# Substitutions in an antibody Fv designed against lichenan-specific enzyme IIA

The starting design is an antibody Fv that lies across helices of the lichenan-specific phosphotransferase enzyme IIA component from Bacillota. Its heavy chain (HC) covers a largely nonpolar patch, and its light chain (LC) meets a neighboring charged surface. All structures and effects on binding described here come from computed models of the complex, not from measurement.

Target sequence: MEILSMEQIVMELVVNGGNARSKAMAAIKAAKGGDFELAKEKIKEANEALNKAHDFQTSLIQKEAAGESLEISLLMVHAQDHLMNAMTVRDLAKEMVSMYEEFRK

Starting design: VH: QVQLVQSGAEVKKPGASVKVSCKASGYIFILSIIHWVRQAPGQGLEWMGYINNLFNETKYAQNFQDRVTMTRDTSISTAYMELSRLRSDDTAVYYCARENLEVYYGGGFHYWGQGTTVTVSS VL: DIVMSQSPSSLSASVGDRVTITCKSSQSIYDSKSKNTLLAWYQQKPGKSPKLLIYWASELQSGVPDRFSGSGSGTDFTLTISSLQPEDFATYYCQQSYDGVTFGQGTKLEIK

A model of the two together, with the target as the first chain:
Amino acid sequence: MEILSMEQIVMELVVNGGNARSKAMAAIKAAKGGDFELAKEKIKEANEALNKAHDFQTSLIQKEAAGESLEISLLMVHAQDHLMNAMTVRDLAKEMVSMYEEFRK
Amino acid sequence: QVQLVQSGAEVKKPGASVKVSCKASGYIFILSIIHWVRQAPGQGLEWMGYINNLFNETKYAQNFQDRVTMTRDTSISTAYMELSRLRSDDTAVYYCARENLEVYYGGGFHYWGQGTTVTVSS
Amino acid sequence: DIVMSQSPSSLSASVGDRVTITCKSSQSIYDSKSKNTLLAWYQQKPGKSPKLLIYWASELQSGVPDRFSGSGSGTDFTLTISSLQPEDFATYYCQQSYDGVTFGQGTKLEIK
Repeated sequence: MEILSMEQIVMELVVNGGNARSKAMAAIKAAKGGDFELAKEKIKEANEALNKAHDFQTSLIQKEAAGESLEISLLMVHAQDHLMNAMTVRDLAKEMVSMYEEFRK
Repeated sequence: QVQLVQSGAEVKKPGASVKVSCKASGYIFILSIIHWVRQAPGQGLEWMGYINNLFNETKYAQNFQDRVTMTRDTSISTAYMELSRLRSDDTAVYYCARENLEVYYGGGFHYWGQGTTVTVSS
Repeated sequence: DIVMSQSPSSLSASVGDRVTITCKSSQSIYDSKSKNTLLAWYQQKPGKSPKLLIYWASELQSGVPDRFSGSGSGTDFTLTISSLQPEDFATYYCQQSYDGVTFGQGTKLEIK
């Protein structure tokens, strides 16, 4: 993994988390309107954004496990919380898309 | 509540400078991009530039590149736009607008200031 | 600079009408990295700040009535109001944010 400043890591987590959350919400709206192909595409895009953010987390966790001392700030904690919330929204959006699809049958 | 509150109206002479402030509240100021947009009387919206508060980095529209400076003071959650060498055709309402890095990236400006009227007359 | 060409410049319509406003970019504004089309639509009433209606070309902003919709791809974009209401009298702007920011010139919508 490339070496990034703390601000760059925060940016990546926040932006990819926000993108994922917004795509997950868009998937629910598409399913509500009956467009299930679009809904599934939006979930896929949300997953891709979360995977990008997760790669940065994984590299940090591996460095800490290897004995590196990592600085933790409130801004970093906020970015992690934002990302975890986005994952939860994505998981619930998948269930809601499935529910809308089932109700249309 | 998210708010962007701008400084009051200004009347300036040609050749002077104006500095408009934009105070943010209701969210984490550093996780935002503040854009400046102006609107001359009866005209459309004209983008002037932005400041990325996280990186303290700016990008200016070509037409303003040599006359505009955008700064921010994170301690008071305030962004500033300074336009120098004013001309009569700089008479406009100047808006600040927030791009929220946590929700909208590259998509649009959800929150706008109330606007600051700048009048340039001899 | 990316030029945003908006049409028509003005139009008049009656309450209940379907209205379309078009916007054309001088180049693609699709960001392959985020997989988003970086186009937004705004409504502005006299003496007021602009209000975001649509982002990413087709996503409806929270709190915006669902009679508003956005569509389009590549360089050609459309804002549609499916059943015009009296409060929809306003000027509408499209905006790209792919390379800097550029607004269309605006469309003034008058209700007959």

Numbering is sequential along each chain, with no antibody scheme applied, and residues without an HC or LC label belong to the target. HC Leu54 and HC Phe55 rest on Glu7 and Met11, while HC Ile28 and HC Leu31 together cover Val14, Leu75 and His78. From CDR-H3, HC Glu102 hydrogen-bonds to His78 and His82. LC Trp56 lies against Ser22 and Lys23, LC Lys35 forms a salt bridge with Glu48, and LC Glu59 forms another with Lys42. Each variant is made from and compared with the parent sequence, meaning the best design up to that point.

## 1. HC E102H and LC N36Q

HC Glu102 lies against Val14 and His78, with a hydrogen bond to His78 and a backbone hydrogen bond to His82. LC Asn36, in CDR-L1, hydrogen-bonds to Lys23.

The calculation strongly disfavors the pair, and the parent sequence stands. The variant has no reliable placement on the target. Altered reach could disrupt hydrogen bonding at either site, but the two effects cannot be separated.

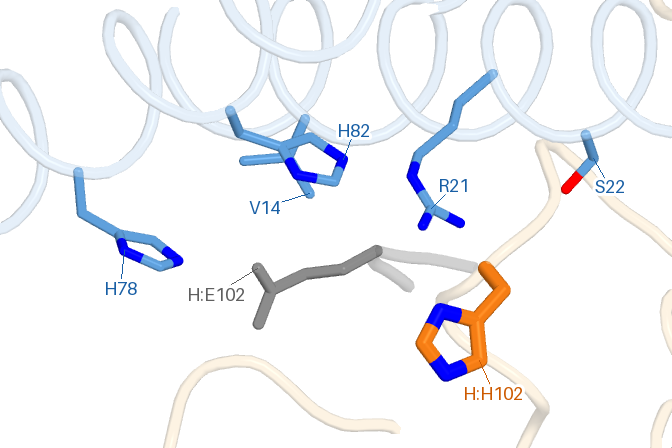
HC E102H is overlaid on the parent pose, with the old side chain in gray, the new one in orange, and target Val14, Arg21, Ser22, His78 and His82 in blue. Only one of the repeated predictions is pictured each time, with dashes for its possible hydrogen bonds; some don't hold up in repeat predictions, and the text doesn't count them.

## 2. HC I28V and HC L101D

HC Ile28, in CDR-H1, touches His78, and HC Leu101, in CDR-H3, touches Met11.

Together these substitutions are expected to hurt badly, and neither is kept. No dependable complex emerges. Placing a carboxylate beside nonpolar Met11 is plausibly costly, although the shorter valine may also contribute.

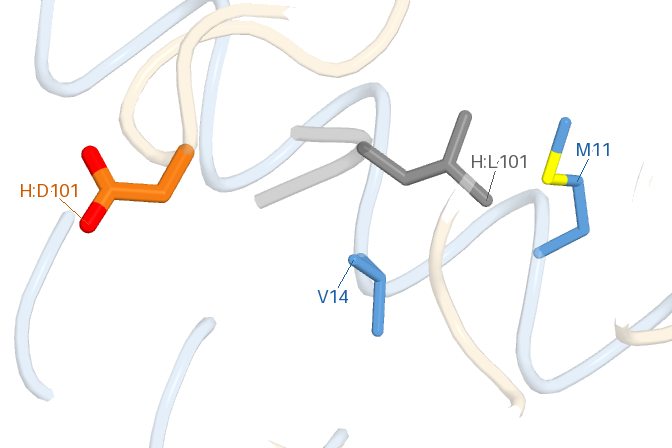
HC L101D is overlaid on the parent pose near target Met11 and Val14.

## 3. HC I28N and HC E102N

Asparagine replaces two partners of His78: HC Ile28, which offers it nonpolar surface, and HC Glu102, which hydrogen-bonds to it.

This variant is heavily disfavored and is dropped. Its binding mode is uncertain. One reading is that His78 loses both its nonpolar cover and a polar partner long enough to reach it.

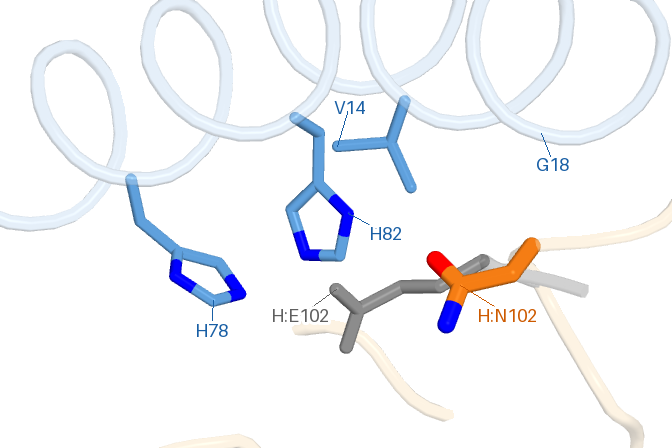
HC E102N is shown with target Val14, Gly18, His78 and His82.

## 4. HC L31I and LC K35N

HC Leu31, in CDR-H1, sits against Val14 and Leu75. LC Lys35, in CDR-L1, pairs with Glu48 and makes a backbone hydrogen bond to Lys23.

Little change is expected, so the parent sequence stays. HC Ile31 keeps both neighbors and adds His78, while LC Asn35 retains the backbone bond and exchanges the salt bridge for a hydrogen bond to Glu48. A neutral polar partner for Glu48 appears adequate in this pairing.

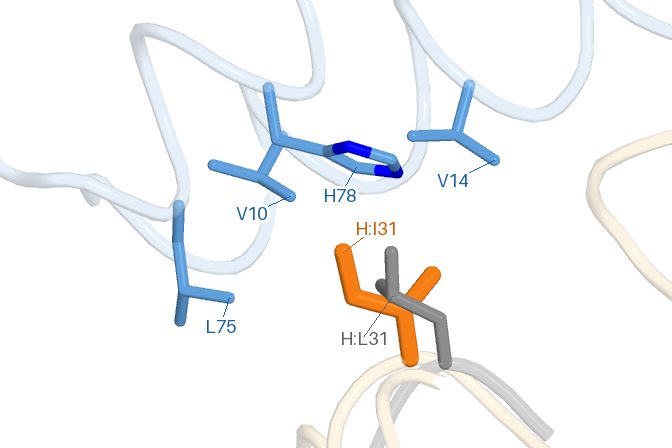
HC L31I is shown with target Val10, Val14, Leu75 and His78.

## 5. HC L31F and HC Y105H

In the parent sequence, HC Leu31 contacts Val14 and Leu75, and HC Tyr105 of CDR-H3 lies over Val15 and Asn19.

The combination is expected to hurt greatly and is set aside. Its contacts cannot be assigned with confidence. Phenylalanine may crowd a site that accepts leucine and isoleucine, or the smaller, more polar histidine may cover Val15 poorly.

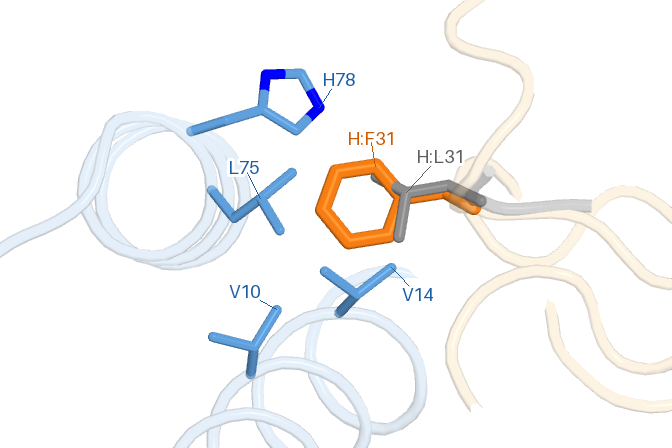
HC L31F appears beside target Val10, Val14, Leu75 and His78.

## 6. HC E102Q and LC W56E

This variant neutralizes HC Glu102, the partner of Val14, His78 and His82. It also puts an acid in place of LC Trp56, which rests on Ser22 and Lys23 from CDR-L2.

The calculation is essentially indifferent, and the parent sequence is retained. HC Gln102 reproduces the glutamate's contacts, suggesting that length and hydrogen bonding matter more here than charge. LC Glu56 forms a salt bridge with Lys23. Elsewhere, LC Ser34 and LC Asn36 gain hydrogen bonds to Asn19 and LC Glu59 pairs with Lys29, while HC Val103 loses its backbone bond to Ser22. These gains and losses may cancel.

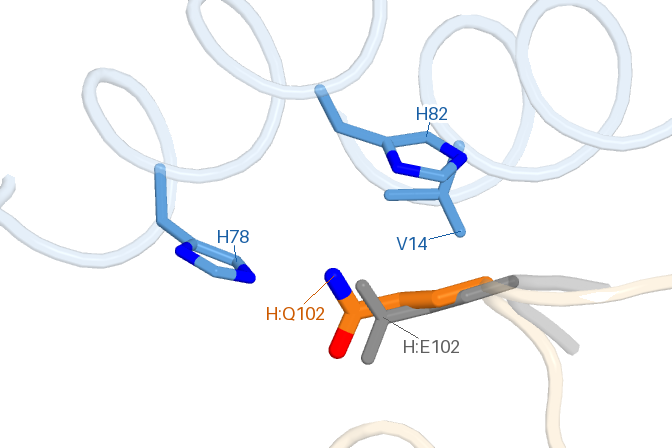
HC E102Q is shown with target Val14, His78 and His82.

## 7. LC K33D and LC Y55N

LC Lys33, in CDR-L1, makes a backbone hydrogen bond to Lys52. The framework residue LC Tyr55 only grazes Ser22.

The pair is expected neither to help nor to hurt appreciably and is not adopted. LC Asp33 makes only faint contact with Lys52 despite their opposite charges, and LC Asn55 has no persistent partner. New hydrogen bonds from LC Ser34 and LC Asn36 to Asn19 may offset the lost backbone bond.

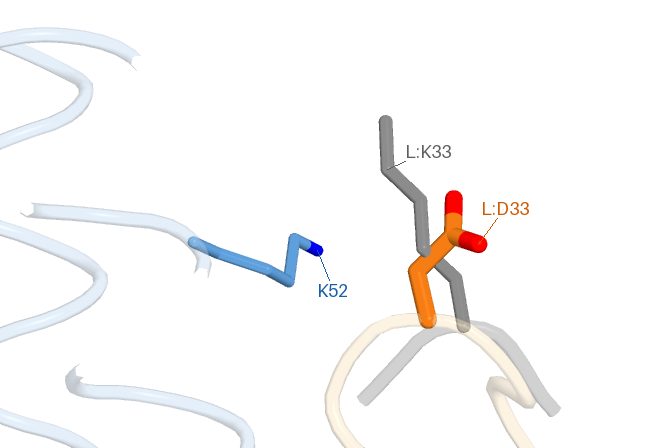
LC K33D appears beside target Lys52.

## 8. HC E102Y and LC L60K

Tyrosine replaces HC Glu102 against Val14, His78 and His82. Lysine replaces LC Leu60, a CDR-L2 residue that brushes Lys29.

The calculation disfavors this variant, leaving the parent sequence in place. HC Tyr102 nevertheless preserves the earlier interactions and adds packing against His82, and LC Lys60 gains a backbone hydrogen bond to Lys29. The contacts do not explain the decline.

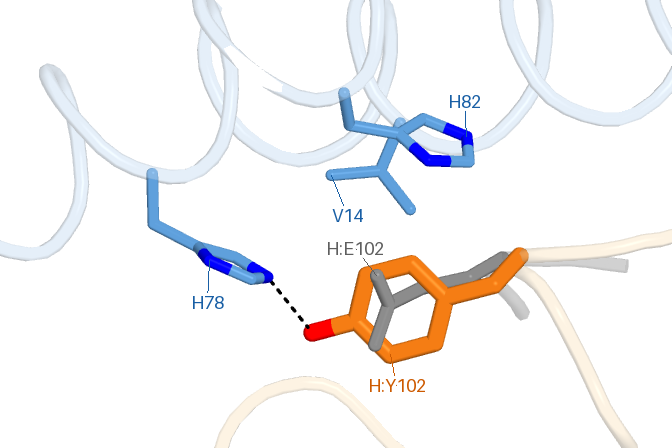
HC E102Y is shown with target Val14, His78 and His82.

## 9. HC L54H and LC W56H

Histidine replaces both HC Leu54, which meets Glu7 and Met11 from CDR-H2, and LC Trp56, which covers Ser22 and Lys23.

These substitutions are strongly disfavored and are discarded. The model yields no trustworthy arrangement of the complex. Because variant 6 tolerates losing the tryptophan, a polar ring beside Met11 is the likelier cause, though neither histidine is tested alone.

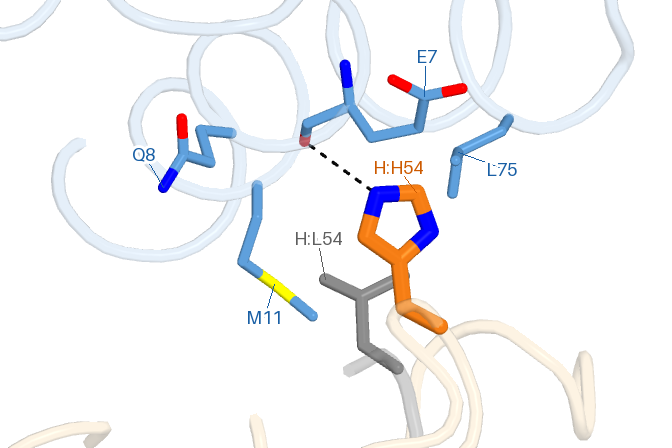
HC L54H is shown with target Glu7, Gln8, Met11 and Leu75.

## 10. HC L31I and HC L54R

Two leucines change here: HC Leu31, next to Val14 and Leu75, and HC Leu54, next to Glu7 and Met11.

The pair is expected to hurt severely, and the parent sequence holds. The Fv cannot be positioned reliably. Since HC L31I is tolerated in variant 4, suspicion falls on the arginine, whose charge probably suits the Met11 surface poorly even with Glu7 nearby.

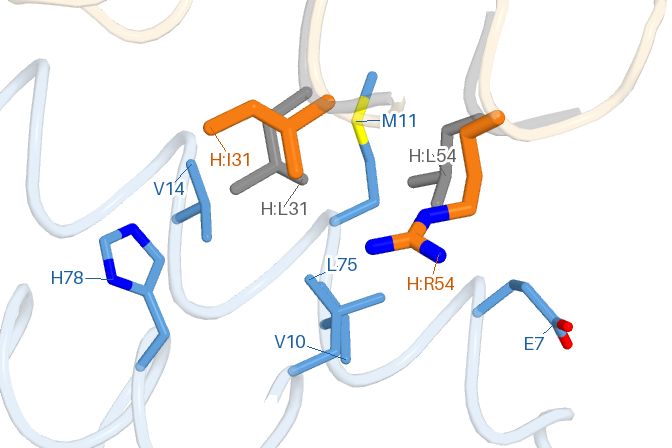
HC L54R and HC L31I are overlaid on the parent pose with target Glu7, Val10, Met11, Val14, Leu75 and His78.

## 11. HC F55L and LC K33Y

HC Phe55, in CDR-H2, lies across Glu7, Gln8 and Met11. LC Lys33 engages Lys52 through a backbone hydrogen bond.

Favored by the calculation, this variant becomes the parent sequence. HC Leu55 covers the same residues as phenylalanine. LC Tyr33 keeps the backbone bond, lies against Lys52 and hydrogen-bonds to Glu12 and Asn16. LC Ser34 and LC Asn36 also gain bonds to Asn19, while HC Leu101 loses contact with Met11. The tyrosine's combination of a packing ring and a hydroxyl offers a plausible explanation, but the leucine may share the credit.

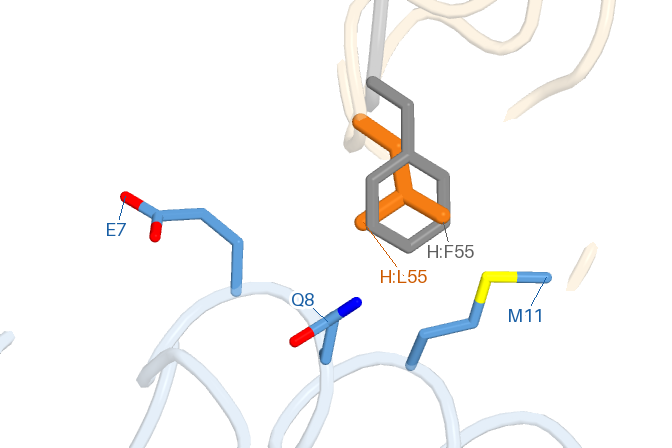
HC F55L is shown with target Glu7, Gln8 and Met11.

## 12. HC L54Y and HC L101M

In the new parent sequence, HC Leu54 touches Glu7, Val10 and Met11, and HC Leu101 touches Val15.

The substitutions are expected to hurt, so both leucines remain. HC Tyr54 keeps its neighbors and extends to Leu75, while HC Met101 contacts Met11 instead of Val15. The bulkier ring may fit less well despite its wider reach, or the move away from Val15 may be costly.

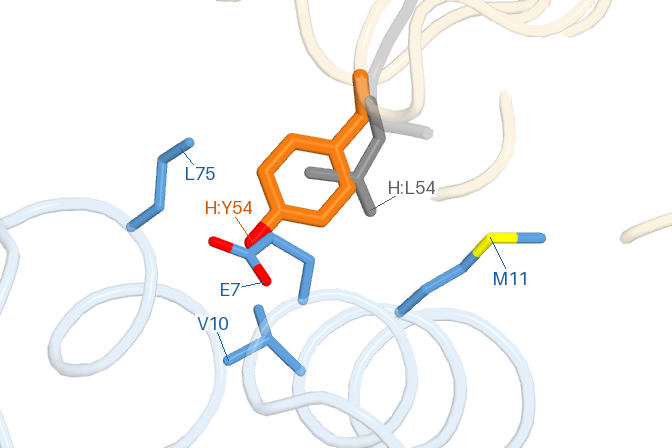
HC L54Y appears with target Glu7, Val10, Met11 and Leu75.

## 13. HC I28M and HC H110D

HC Ile28 rests against His78, whereas HC His110, in CDR-H3, has no consistent contact with the target.

The calculation favors the pair, and both substitutions are carried forward. HC Met28 still meets His78, and HC Asp110 likewise lacks a stable target partner. Flexible methionine might conform better to the imidazole ring, or aspartate might influence the loop, but the contacts themselves do not account for the gain.

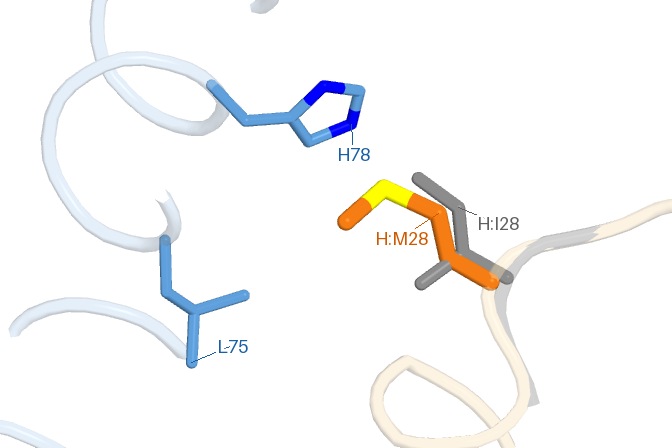
HC I28M is shown with target Leu75 and His78.

## 14. HC I30L and HC Y104N

HC Ile30, in CDR-H1, contacts Leu75. HC Tyr104, in CDR-H3, makes no lasting contact with the target.

This combination is expected to help and becomes the parent sequence. HC Leu30 stays against Leu75, and HC Asn104 forms a hydrogen bond to Ser22. A compact amide probably suits this polar spot better than a large ring, although a better fit of the leucine cannot be excluded.

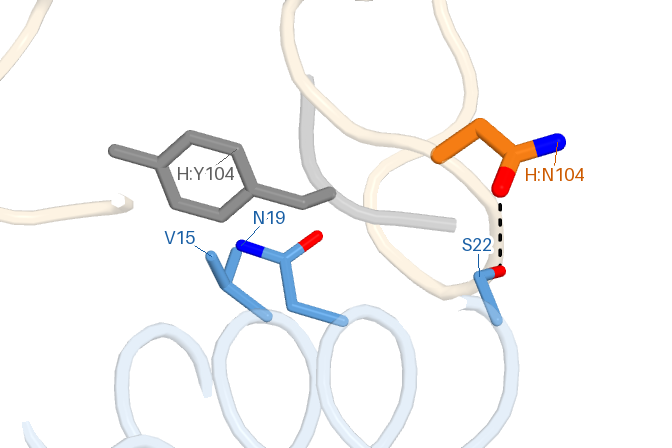
HC Y104N is shown with target Val15, Asn19 and Ser22.

## 15. HC Y105T and LC S34N

HC Tyr105 now covers Met11 and Val15. LC Ser34, in CDR-L1, lightly touches Asn19, Lys23 and Lys52.

The variant is disfavored by the calculation and is not kept. HC Thr105 has no stable target contact, and LC Asn34 only skims the surface. HC Asn104 shifts from Ser22 to Asn19, LC Trp56 gains contact with Lys23, and LC Tyr33 loses its bond to Glu12. Uncovering Met11 and Val15 is a likely cost, though these rearrangements may also matter.

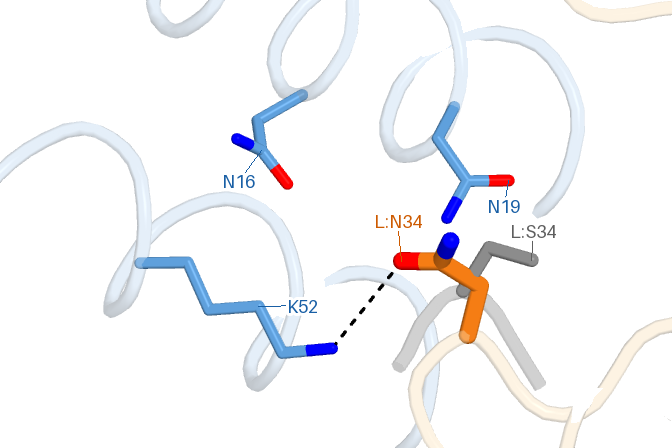
LC S34N appears with target Asn16, Asn19 and Lys52.

## The best design and the target's preferences

Variant 14 is the best design overall and is strongly favored over the start, with a confidently predicted interface. It carries HC I28M, HC I30L, HC F55L, HC Y104N, HC H110D and LC K33Y.

Final design: VH: QVQLVQSGAEVKKPGASVKVSCKASGYMFLLSIIHWVRQAPGQGLEWMGYINNLLNETKYAQNFQDRVTMTRDTSISTAYMELSRLRSDDTAVYYCARENLEVNYGGGFDYWGQGTTVTVSS VL: DIVMSQSPSSLSASVGDRVTITCKSSQSIYDSYSKNTLLAWYQQKPGKSPKLLIYWASELQSGVPDRFSGSGSGTDFTLTISSLQPEDFATYYCQQSYDGVTFGQGTKLEIK

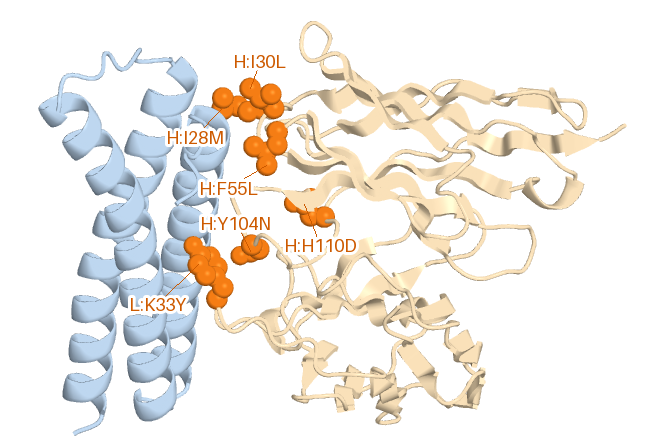
The whole final complex is shown with the target in pale blue, the Fv in pale orange and side chains that differ from the start as orange spheres.

The predictions favor nonpolar cover for the surface around Val10, Met11, Val15, Leu75 and His78. This comes from leucines at HC positions 30, 31, 54, 55 and 101, methionine at HC 28 and a tyrosine ring at HC 105. At HC 102, they favor a side chain with the reach of glutamate or glutamine that can hydrogen-bond to His78.

On the polar surface, the favored design has a small amide at HC 104 for Ser22 and a tyrosine at LC 33 spanning Glu12, Asn16 and Lys52. LC Asn36 bonds to Lys23, and either lysine or asparagine at LC 35 can engage Glu48. LC 56 appears to accept tryptophan packing or a glutamate salt bridge to Lys23.

Because all substitutions come in pairs, preferences at single positions remain inferences. With that limit, the predictions argue against charged or polar side chains near Met11 at HC 54 and HC 101, aromatic rings at HC 31 and HC 54, shorter or ring-bearing residues at HC 102, and smaller replacements for HC Tyr105.